# Fitting an antibody Fv to a bacterial ACT domain

The binder covers a mixed surface on a bacterial ACT domain-containing protein: a helix with exposed polar and aromatic side chains, the end of a second helix, two loops and some neighbouring strands.

Target sequence: MEIAKQLAVFLDNRPGALARVCEAFSEAGINIHALSTSDTVDHSVVRMVVDNTQSAIWLLEENGAMVVEDEVLLIDNTNKPGELAKLARALGKAGINIEYLYCATAPKSRKGLLVLRVDDAAKALEALKSV

Starting binder: VH: QVQLQESGAELVRPGASVKLSCKASGYTFTSNDINWVKQRPGQGLEWIGNINLSSGVTNYNQKFKDKATLTVDKSSNTAYIQLSSPTSEDSAVYYCTRHDRDVSYWGQGTTLTVSA VL: DIQLTQSPALMSASPGEKVTMTCSASSSEGTMYWYQQKPRSSPKPWIYLAKRLQSGVPARFSGSGSGTSYSLTISSMEAEDAATYYCQQGSDSSSTFGGGTKLELK

Predicted starting complex, target first:
Amino acid sequence: MEIAKQLAVFLDNRPGALARVCEAFSEAGINIHALSTSDTVDHSVVRMVVDNTQSAIWLLEENGAMVVEDEVLLIDNTNKPGELAKLARALGKAGINIEYLYCATAPKSRKGLLVLRVDDAAKALEALKSV
Amino acid sequence: QVQLQESGAELVRPGASVKLSCKASGYTFTSNDINWVKQRPGQGLEWIGNINLSSGVTNYNQKFKDKATLTVDKSSNTAYIQLSSPTSEDSAVYYCTRHDRDVSYWGQGTTLTVSA
Amino acid sequence: DIQLTQSPALMSASPGEKVTMTCSASSSEGTMYWYQQKPRSSPKPWIYLAKRLQSGVPARFSGSGSGTSYSLTISSMEAEDAATYYCQQGSDSSSTFGGGTKLELK
Repeated sequence: MEIAKQLAVFLDNRPGALARVCEAFSEAGINIHALSTSDTVDHSVVRMVVDNTQSAIWLLEENGAMVVEDEVLLIDNTNKPGELAKLARALGKAGINIEYLYCATAPKSRKGLLVLRVDDAAKALEALKSV
Repeated sequence: QVQLQESGAELVRPGASVKLSCKASGYTFTSNDINWVKQRPGQGLEWIGNINLSSGVTNYNQKFKDKATLTVDKSSNTAYIQLSSPTSEDSAVYYCTRHDRDVSYWGQGTTLTVSA
Repeated sequence: DIQLTQSPALMSASPGEKVTMTCSASSSEGTMYWYQQKPRSSPKPWIYLAKRLQSGVPARFSGSGSGTSYSLTISSMEAEDAATYYCQQGSDSSSTFGGGTKLELK
């Protein structure tokens, strides 16, 4: 597991907005490792972990998107019962709040990526060393 | 205005630990990574690794993981590279660099000479 | 780990000639950049995002490519273009430079 950068991208709720961003990333050689979308009342929020954050920020801002950079934990997750519960319990014992998380794990896959946003990433990393 | 100010040239004996510095100023909200690059005389560029000035998170080129140690002093916005057990193969110009969106900022380079 | 191979290692061109040099990557991961370096100088950013010119770079330069194959082209060689050119492919956690192409004025 490691501390990594995440981009929170604020897009207008318009058809094709995300597709245009993904096409620009592909042309520039920027890989998206993880992505989650959520709608708010006013906008779509796209959270993504990419392999080149500075180039991604440049392309996003060039296309009129507002972008905020955050720290997250990246956790190589096995698809086993109770693994997330162990992580959540360890963080709770350390007094660390989980602000949000997202993951992608295919059915019957043994591997996935967990992206975890917490209030203190360094403290969380330390608390999770034994899990 | 983003600026990178590196420590001055160093002359050391083999085996004497050496630590080079790179002070960053003019930070933008979106860029806190300092990269280190080695260039031996008449040779190409080698990426050593990077360090985030805010979090202290490091990434290393596998070739340099046992040679270089990257650290940061947050209070002075200064990144350091420490070279363990220097040999003549470590004689080179060392650059610190910072990438902010589409612009790559480079220090002037610090010449390290390791001589017997 | 990404390996970058630049070709040719050394080339010459007369004023007015079209120049093309290549950079081949062992992996399609990462963003491609180009740098120009003259003797006794630090490398200068030249091309970013594979094809976009840095500010102040003459329009005779262009970058192209995607995936694992990239090139830098000078449409018409000028004396000031004699330099060593490096490609770089990288991400937040990893970066690699090519071995360089030294371009000489013939």

Numbering runs sequentially along each chain. Binder residues are marked HC (heavy chain) or LC (light chain), and unmarked residues belong to the target. Every structure and effect here comes from a computational model, plausible but untested by experiment.

At the start, the HC meets the strands at I3 and K5 and the main helix from Q54 to E61. The LC shares that helix and reaches the D51–N52 loop, along with E27 and A28 on the second helix. Each round is compared with the parent, the best design so far, and its edits carry forward only if it beats that parent.

## The strands and the D51–N52 loop

Round 1. What does HC S55H, in CDR-H2, do to the complex?

Prediction: It destabilizes it. HC S55 only grazes E71, and with histidine there the model finds no reliable binding arrangement. There is little contact to lose, so the ring may simply fit poorly beside the strands.

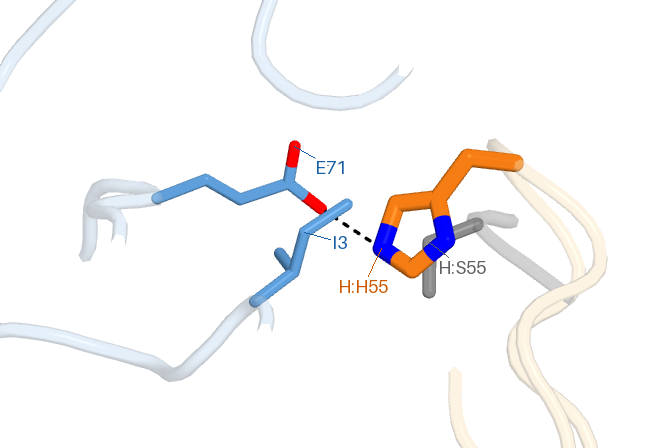
HC S55H near target I3 and E71, with the old side chain gray, the new one orange and target residues blue. Dashes in these pictures mark polar contacts in a single prediction; only those that persist from model to model count as bonds in the text.

Round 2. How does LC R52K/S91A/D92S compare with the parent?

Prediction: It is a poorer predicted binder and cannot be placed with confidence. In the parent, LC R52 forms a salt bridge with E62, LC S91 rests against D51, and LC D92 hydrogen-bonds to the D51 backbone and to T53. Serine may be too short to replace that aspartate, though any of the edits could be responsible.

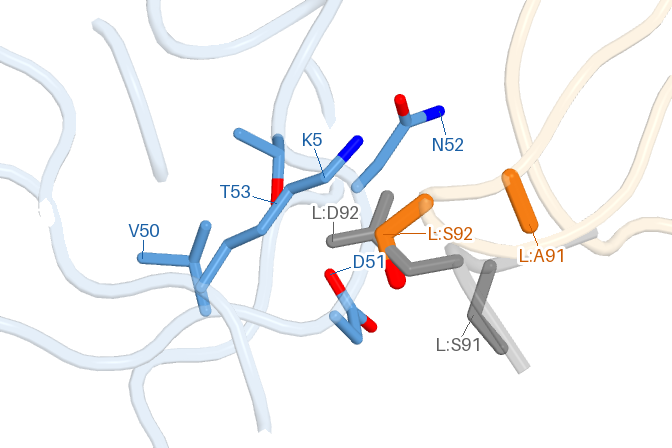
LC D92S and S91A beside target K5, V50, D51, N52 and T53.

Round 3. What follows from HC S31K/LC Y33R, one edit in each CDR1?

Prediction: Predicted affinity falls, and the pose becomes uncertain. HC S31 merely brushes Q54, whereas LC Y33 hydrogen-bonds to N52 and S55. A flexible arginine may struggle to replace a hydroxyl held on a rigid ring, but the lysine's share is unknown.

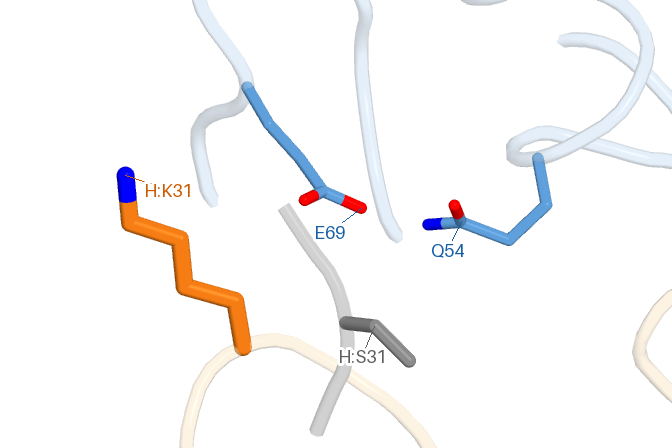
HC S31K with target Q54 and E69.

## The main helix and its neighbours

Round 4. Where does HC T30Q/HC R101N/LC E29Y leave the design?

Prediction: It is less likely to bind, by the model, which settles on no pose. The parent's HC T30 and HC R101 both make backbone hydrogen bonds to Q54. The threonine also touches I57, and the arginine lies against W58 and pairs with E61, while LC E29 has no lasting contact. Asparagine lacks arginine's reach and charge, a plausible cost that this combination does not isolate.

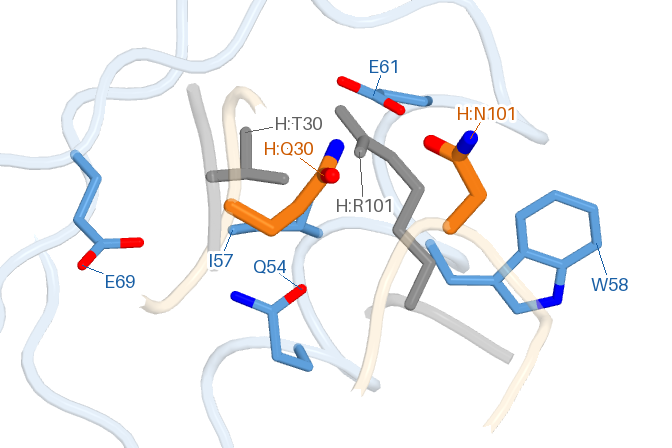
HC R101N and T30Q laid onto the parent's pose, with target Q54, I57, W58, E61 and E69.

Round 5. What is the effect of LC T31R alone?

Prediction: This edit is predicted to destabilize the complex. LC T31 hydrogen-bonds to N52, and the arginine variant has no dependable pose. A short polar side chain probably fits between the target's loops more easily than a long, charged one.

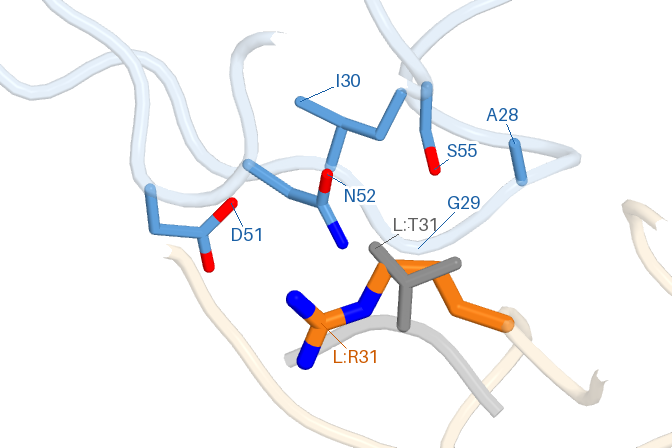
LC T31R among target A28, G29, I30, D51, N52 and S55.

Round 6. And LC S91E, in CDR-L3?

Prediction: Modelled affinity drops. LC S91 sits against D51, so glutamate would bring extra bulk and a negative charge next to an acid. Repulsion is a reasonable guess, although the model offers no trustworthy structure in which to check it.

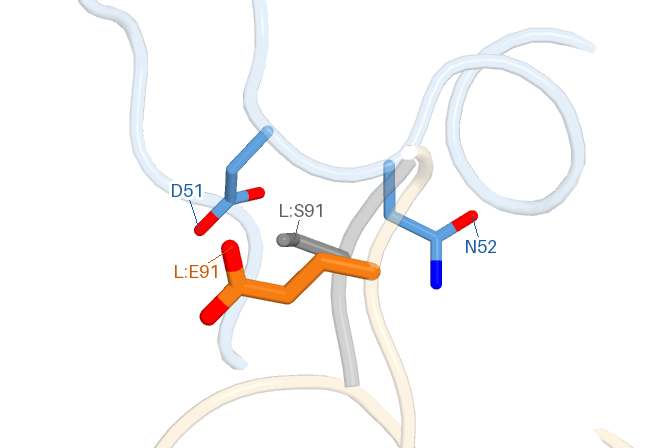
LC S91E next to target D51 and N52.

Round 7. How does the model judge HC V57S/LC G90D?

Prediction: The pair makes a poorer predicted binder, with no clear placement. HC V57 makes a hydrophobic contact with I3, which serine would probably weaken. LC G90 lies just within reach of N52, where there may be little room for a charged group. Either could explain the result.

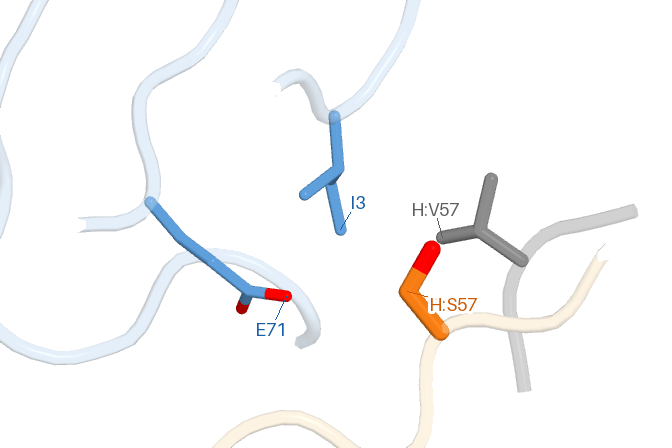
HC V57S near target I3 and E71.

Round 8. What happens with LC G30D/Y33I, both in CDR-L1?

Prediction: Binding becomes less likely by the model, and the arrangement is unresolved. LC G30 skims G29 and D51, so aspartate could put like charges close together. Isoleucine cannot make the side-chain hydrogen bonds of LC Y33 to N52 and S55. Both replacements of this tyrosine belong to losing designs, but neither comes alone.

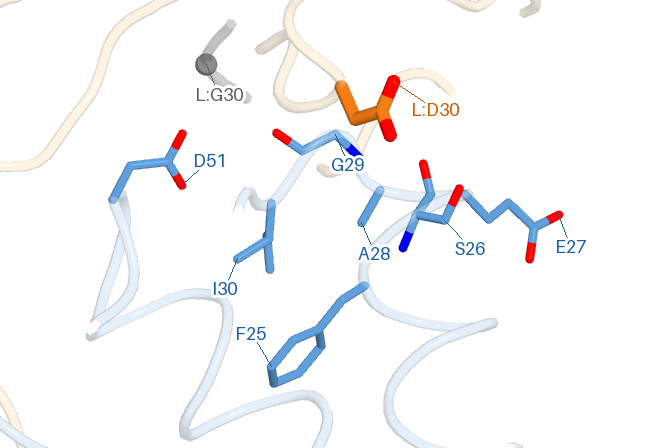
LC G30D laid onto the parent's pose, with target F25 through I30 and D51.

## Around W58 and Q54

Round 9. Does LC T31D/Y48H/R52K raise or lower affinity?

Prediction: It lowers predicted affinity and leaves the pose in doubt. The edits put at risk the LC T31 hydrogen bond to N52, the packing of framework residue LC Y48 on W58, and the LC R52 salt bridge to E62. Their effects cannot be separated.

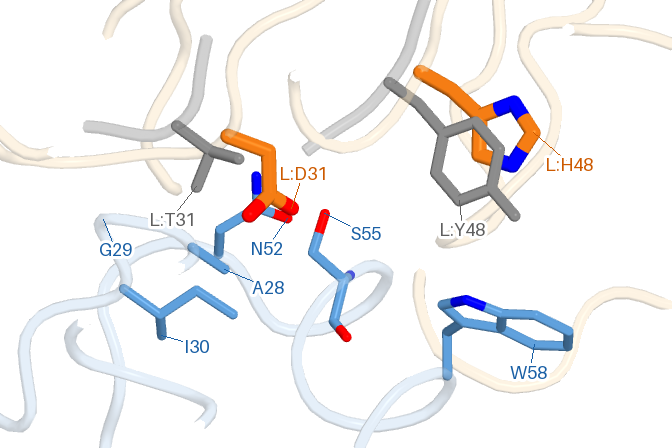
LC T31D and Y48H laid onto the parent's pose, with target A28, G29, I30, N52, S55 and W58.

Round 10. What does LC R52H, in CDR-L2, do by itself?

Prediction: It is predicted to stabilize the complex, and this design becomes the parent. The salt bridge with E62 disappears, and the histidine lies against W58 instead. Elsewhere, HC T30 gains a hydrogen bond to Q54. Ring contact with tryptophan may be worth more here than an ion pair, which competes with water. Lysine, present in two losing combinations, offers no such ring.

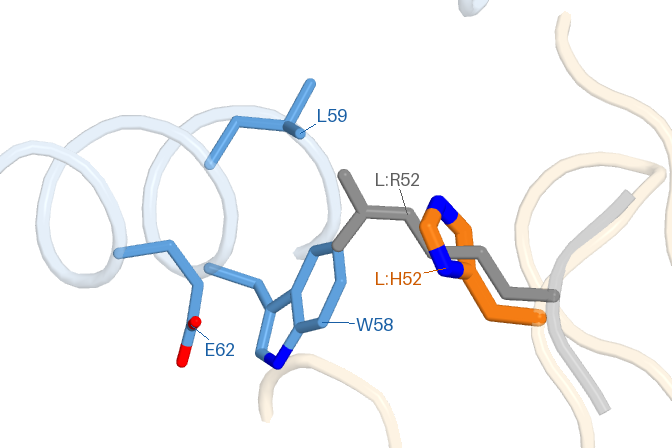
LC R52H with target W58, L59 and E62.

Round 11. How does HC T30F/N52K fare against this parent?

Prediction: It is a far poorer predicted binder, and the model cannot position it reliably. HC T30 hydrogen-bonds to Q54 and touches I57, while phenylalanine is bulkier and has no hydroxyl. HC N52 sits at the fringe of K5 and E71, where lysine might be repelled by one or attracted by the other. The large loss belongs to the pair.

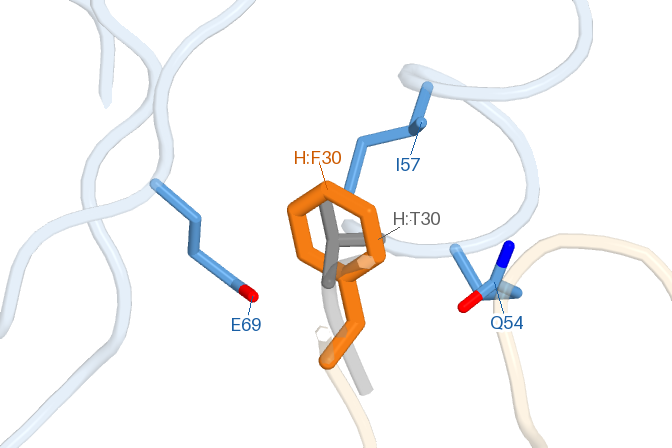
HC T30F beside target Q54, I57 and E69.

Round 12. What comes of HC S55N/HC H99W/LC G30V?

Prediction: Predicted affinity rises, and all three edits carry forward. HC N55 hydrogen-bonds to E71, which serine only grazed, so an amide may suit this spot better than the histidine of round 1. HC W99 meets Q54 as its predecessor did, with a larger ring. LC V30 lightly touches A28 and G29.

Elsewhere, LC T31 packs against N52 and LC Y48 gains a hydrogen bond to Q54, while Q54 loses its hydrogen bonds to HC T30 and the HC R101 backbone and its packing with HC S31. No single edit can take the credit.

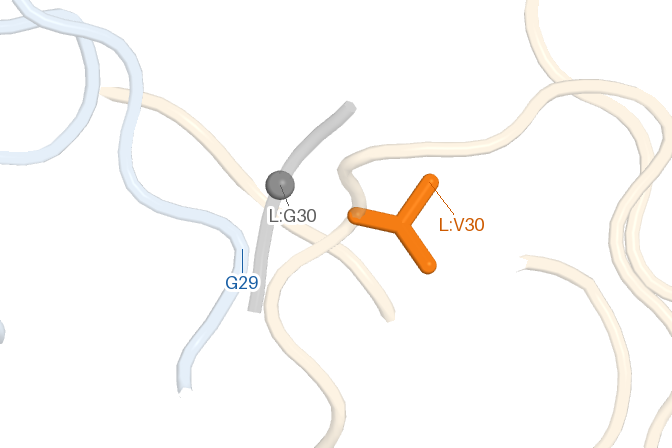
LC G30V near target G29, with the parent laid onto the new pose.

## CDR-L1 and the CDR3 loops

Round 13. Which way does HC D102P/LC E29G move the design?

Prediction: Together they are predicted to destabilize the complex. HC P102 touches W58, as the aspartate did, and LC G29 forms a backbone hydrogen bond to N31, which the glutamate barely reached. HC S31 gains packing on Q54, and HC R101 on I57 and W58, while the LC T31 packing and LC Y48 hydrogen bond from round 12 go. These contacts do not explain the decline, though proline might strain CDR-H3.

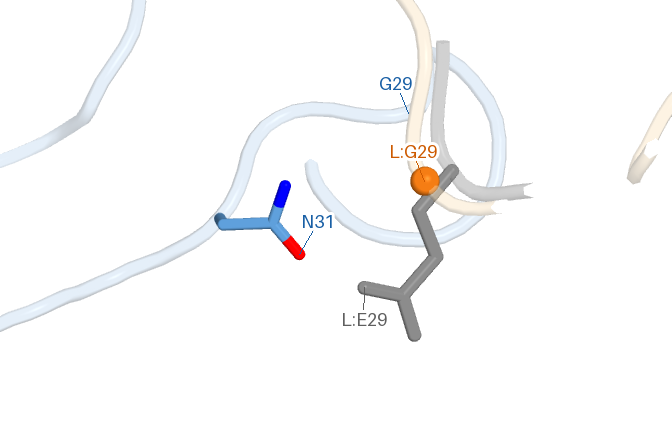
LC E29G with target G29 and N31.

Round 14. Which way does LC E29G/G90A move it?

Prediction: This pair gives a better predicted binder, which becomes the parent. LC G29 again bonds to N31 through its backbone, and LC A90 keeps the backbone hydrogen bond to N52 that glycine makes in the round 12 design. HC S31 packs on Q54, and HC R101 touches I57 and recovers its backbone bond to Q54. The same LC T31 and LC Y48 contacts are lost as in round 13.

Since LC E29G appears in both rounds, the difference points to its partners: alanine may steady CDR-L3, proline may harm CDR-H3, or both.

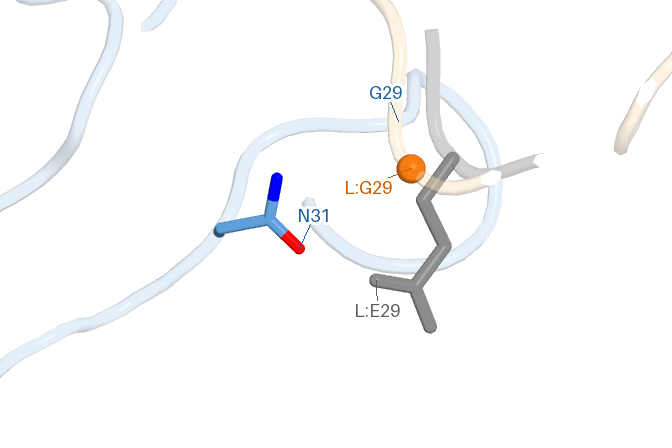
LC E29G beside target G29 and N31.

Round 15. What is the result of HC R101Y/LC L49M/LC A90F?

Prediction: The design is much less likely to bind, by the model, and has no credible pose. Tyrosine cannot keep the HC R101 salt bridge to E61. Methionine reshapes LC L49, which nestles against A28, S55 and W58, and phenylalanine may crowd the place where LC A90 bonds to N52. Any of these could contribute.

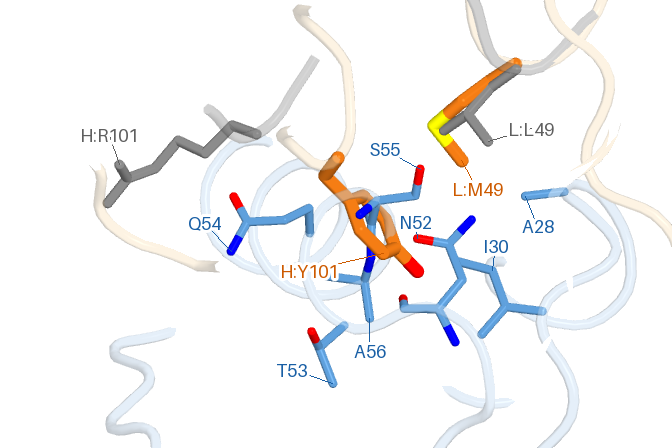
HC R101Y and LC L49M laid onto the parent's pose, with target A28, I30 and N52 through A56.

## What this surface asks of a binder

The best design is that of round 14, carrying HC S55N/H99W and LC E29G/G30V/R52H/G90A. It is a far better predicted binder than the start, although confidence in its interface is only moderate.

Final binder: VH: QVQLQESGAELVRPGASVKLSCKASGYTFTSNDINWVKQRPGQGLEWIGNINLSNGVTNYNQKFKDKATLTVDKSSNTAYIQLSSPTSEDSAVYYCTRWDRDVSYWGQGTTLTVSA VL: DIQLTQSPALMSASPGEKVTMTCSASSSGVTMYWYQQKPRSSPKPWIYLAKHLQSGVPARFSGSGSGTSYSLTISSMEAEDAATYYCQQASDSSSTFGGGTKLELK

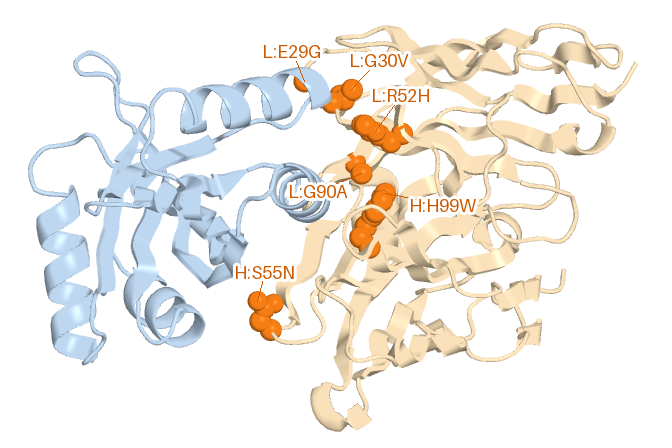
The whole final complex, target pale blue and binder pale orange, with side chains changed from the start as orange spheres.

The predictions favor surrounding W58 with rings and nonpolar surface from LC Y48, LC L49, LC H52 and the long side chain of HC R101. LC R52H is the only improvement traced to one edit. Beside this patch, Q54 takes hydrogen bonds from HC T30 and the HC R101 backbone, and packing from HC S31 and HC W99.

Around D51, N52 and T53, the model prefers the polar groups of LC T31, LC Y33 and LC D92, with small residues at LC 90 and LC 91. At the edges, the best design places an amide at HC 55 for E71, valine at HC 57 for I3 and glycine at LC 29 by N31. It keeps the salt bridges from HC D33 to K5, HC R101 to E61 and LC K51 to E27.

The clearest things to avoid, by these predictions, are histidine at HC 55, arginine at LC 31 and glutamate at LC 91, each unfavorable alone. Evidence from combined edits, which is less direct, also argues against replacing LC Y33 or HC R101, putting proline at HC 102, or placing phenylalanine at HC 30 or LC 90.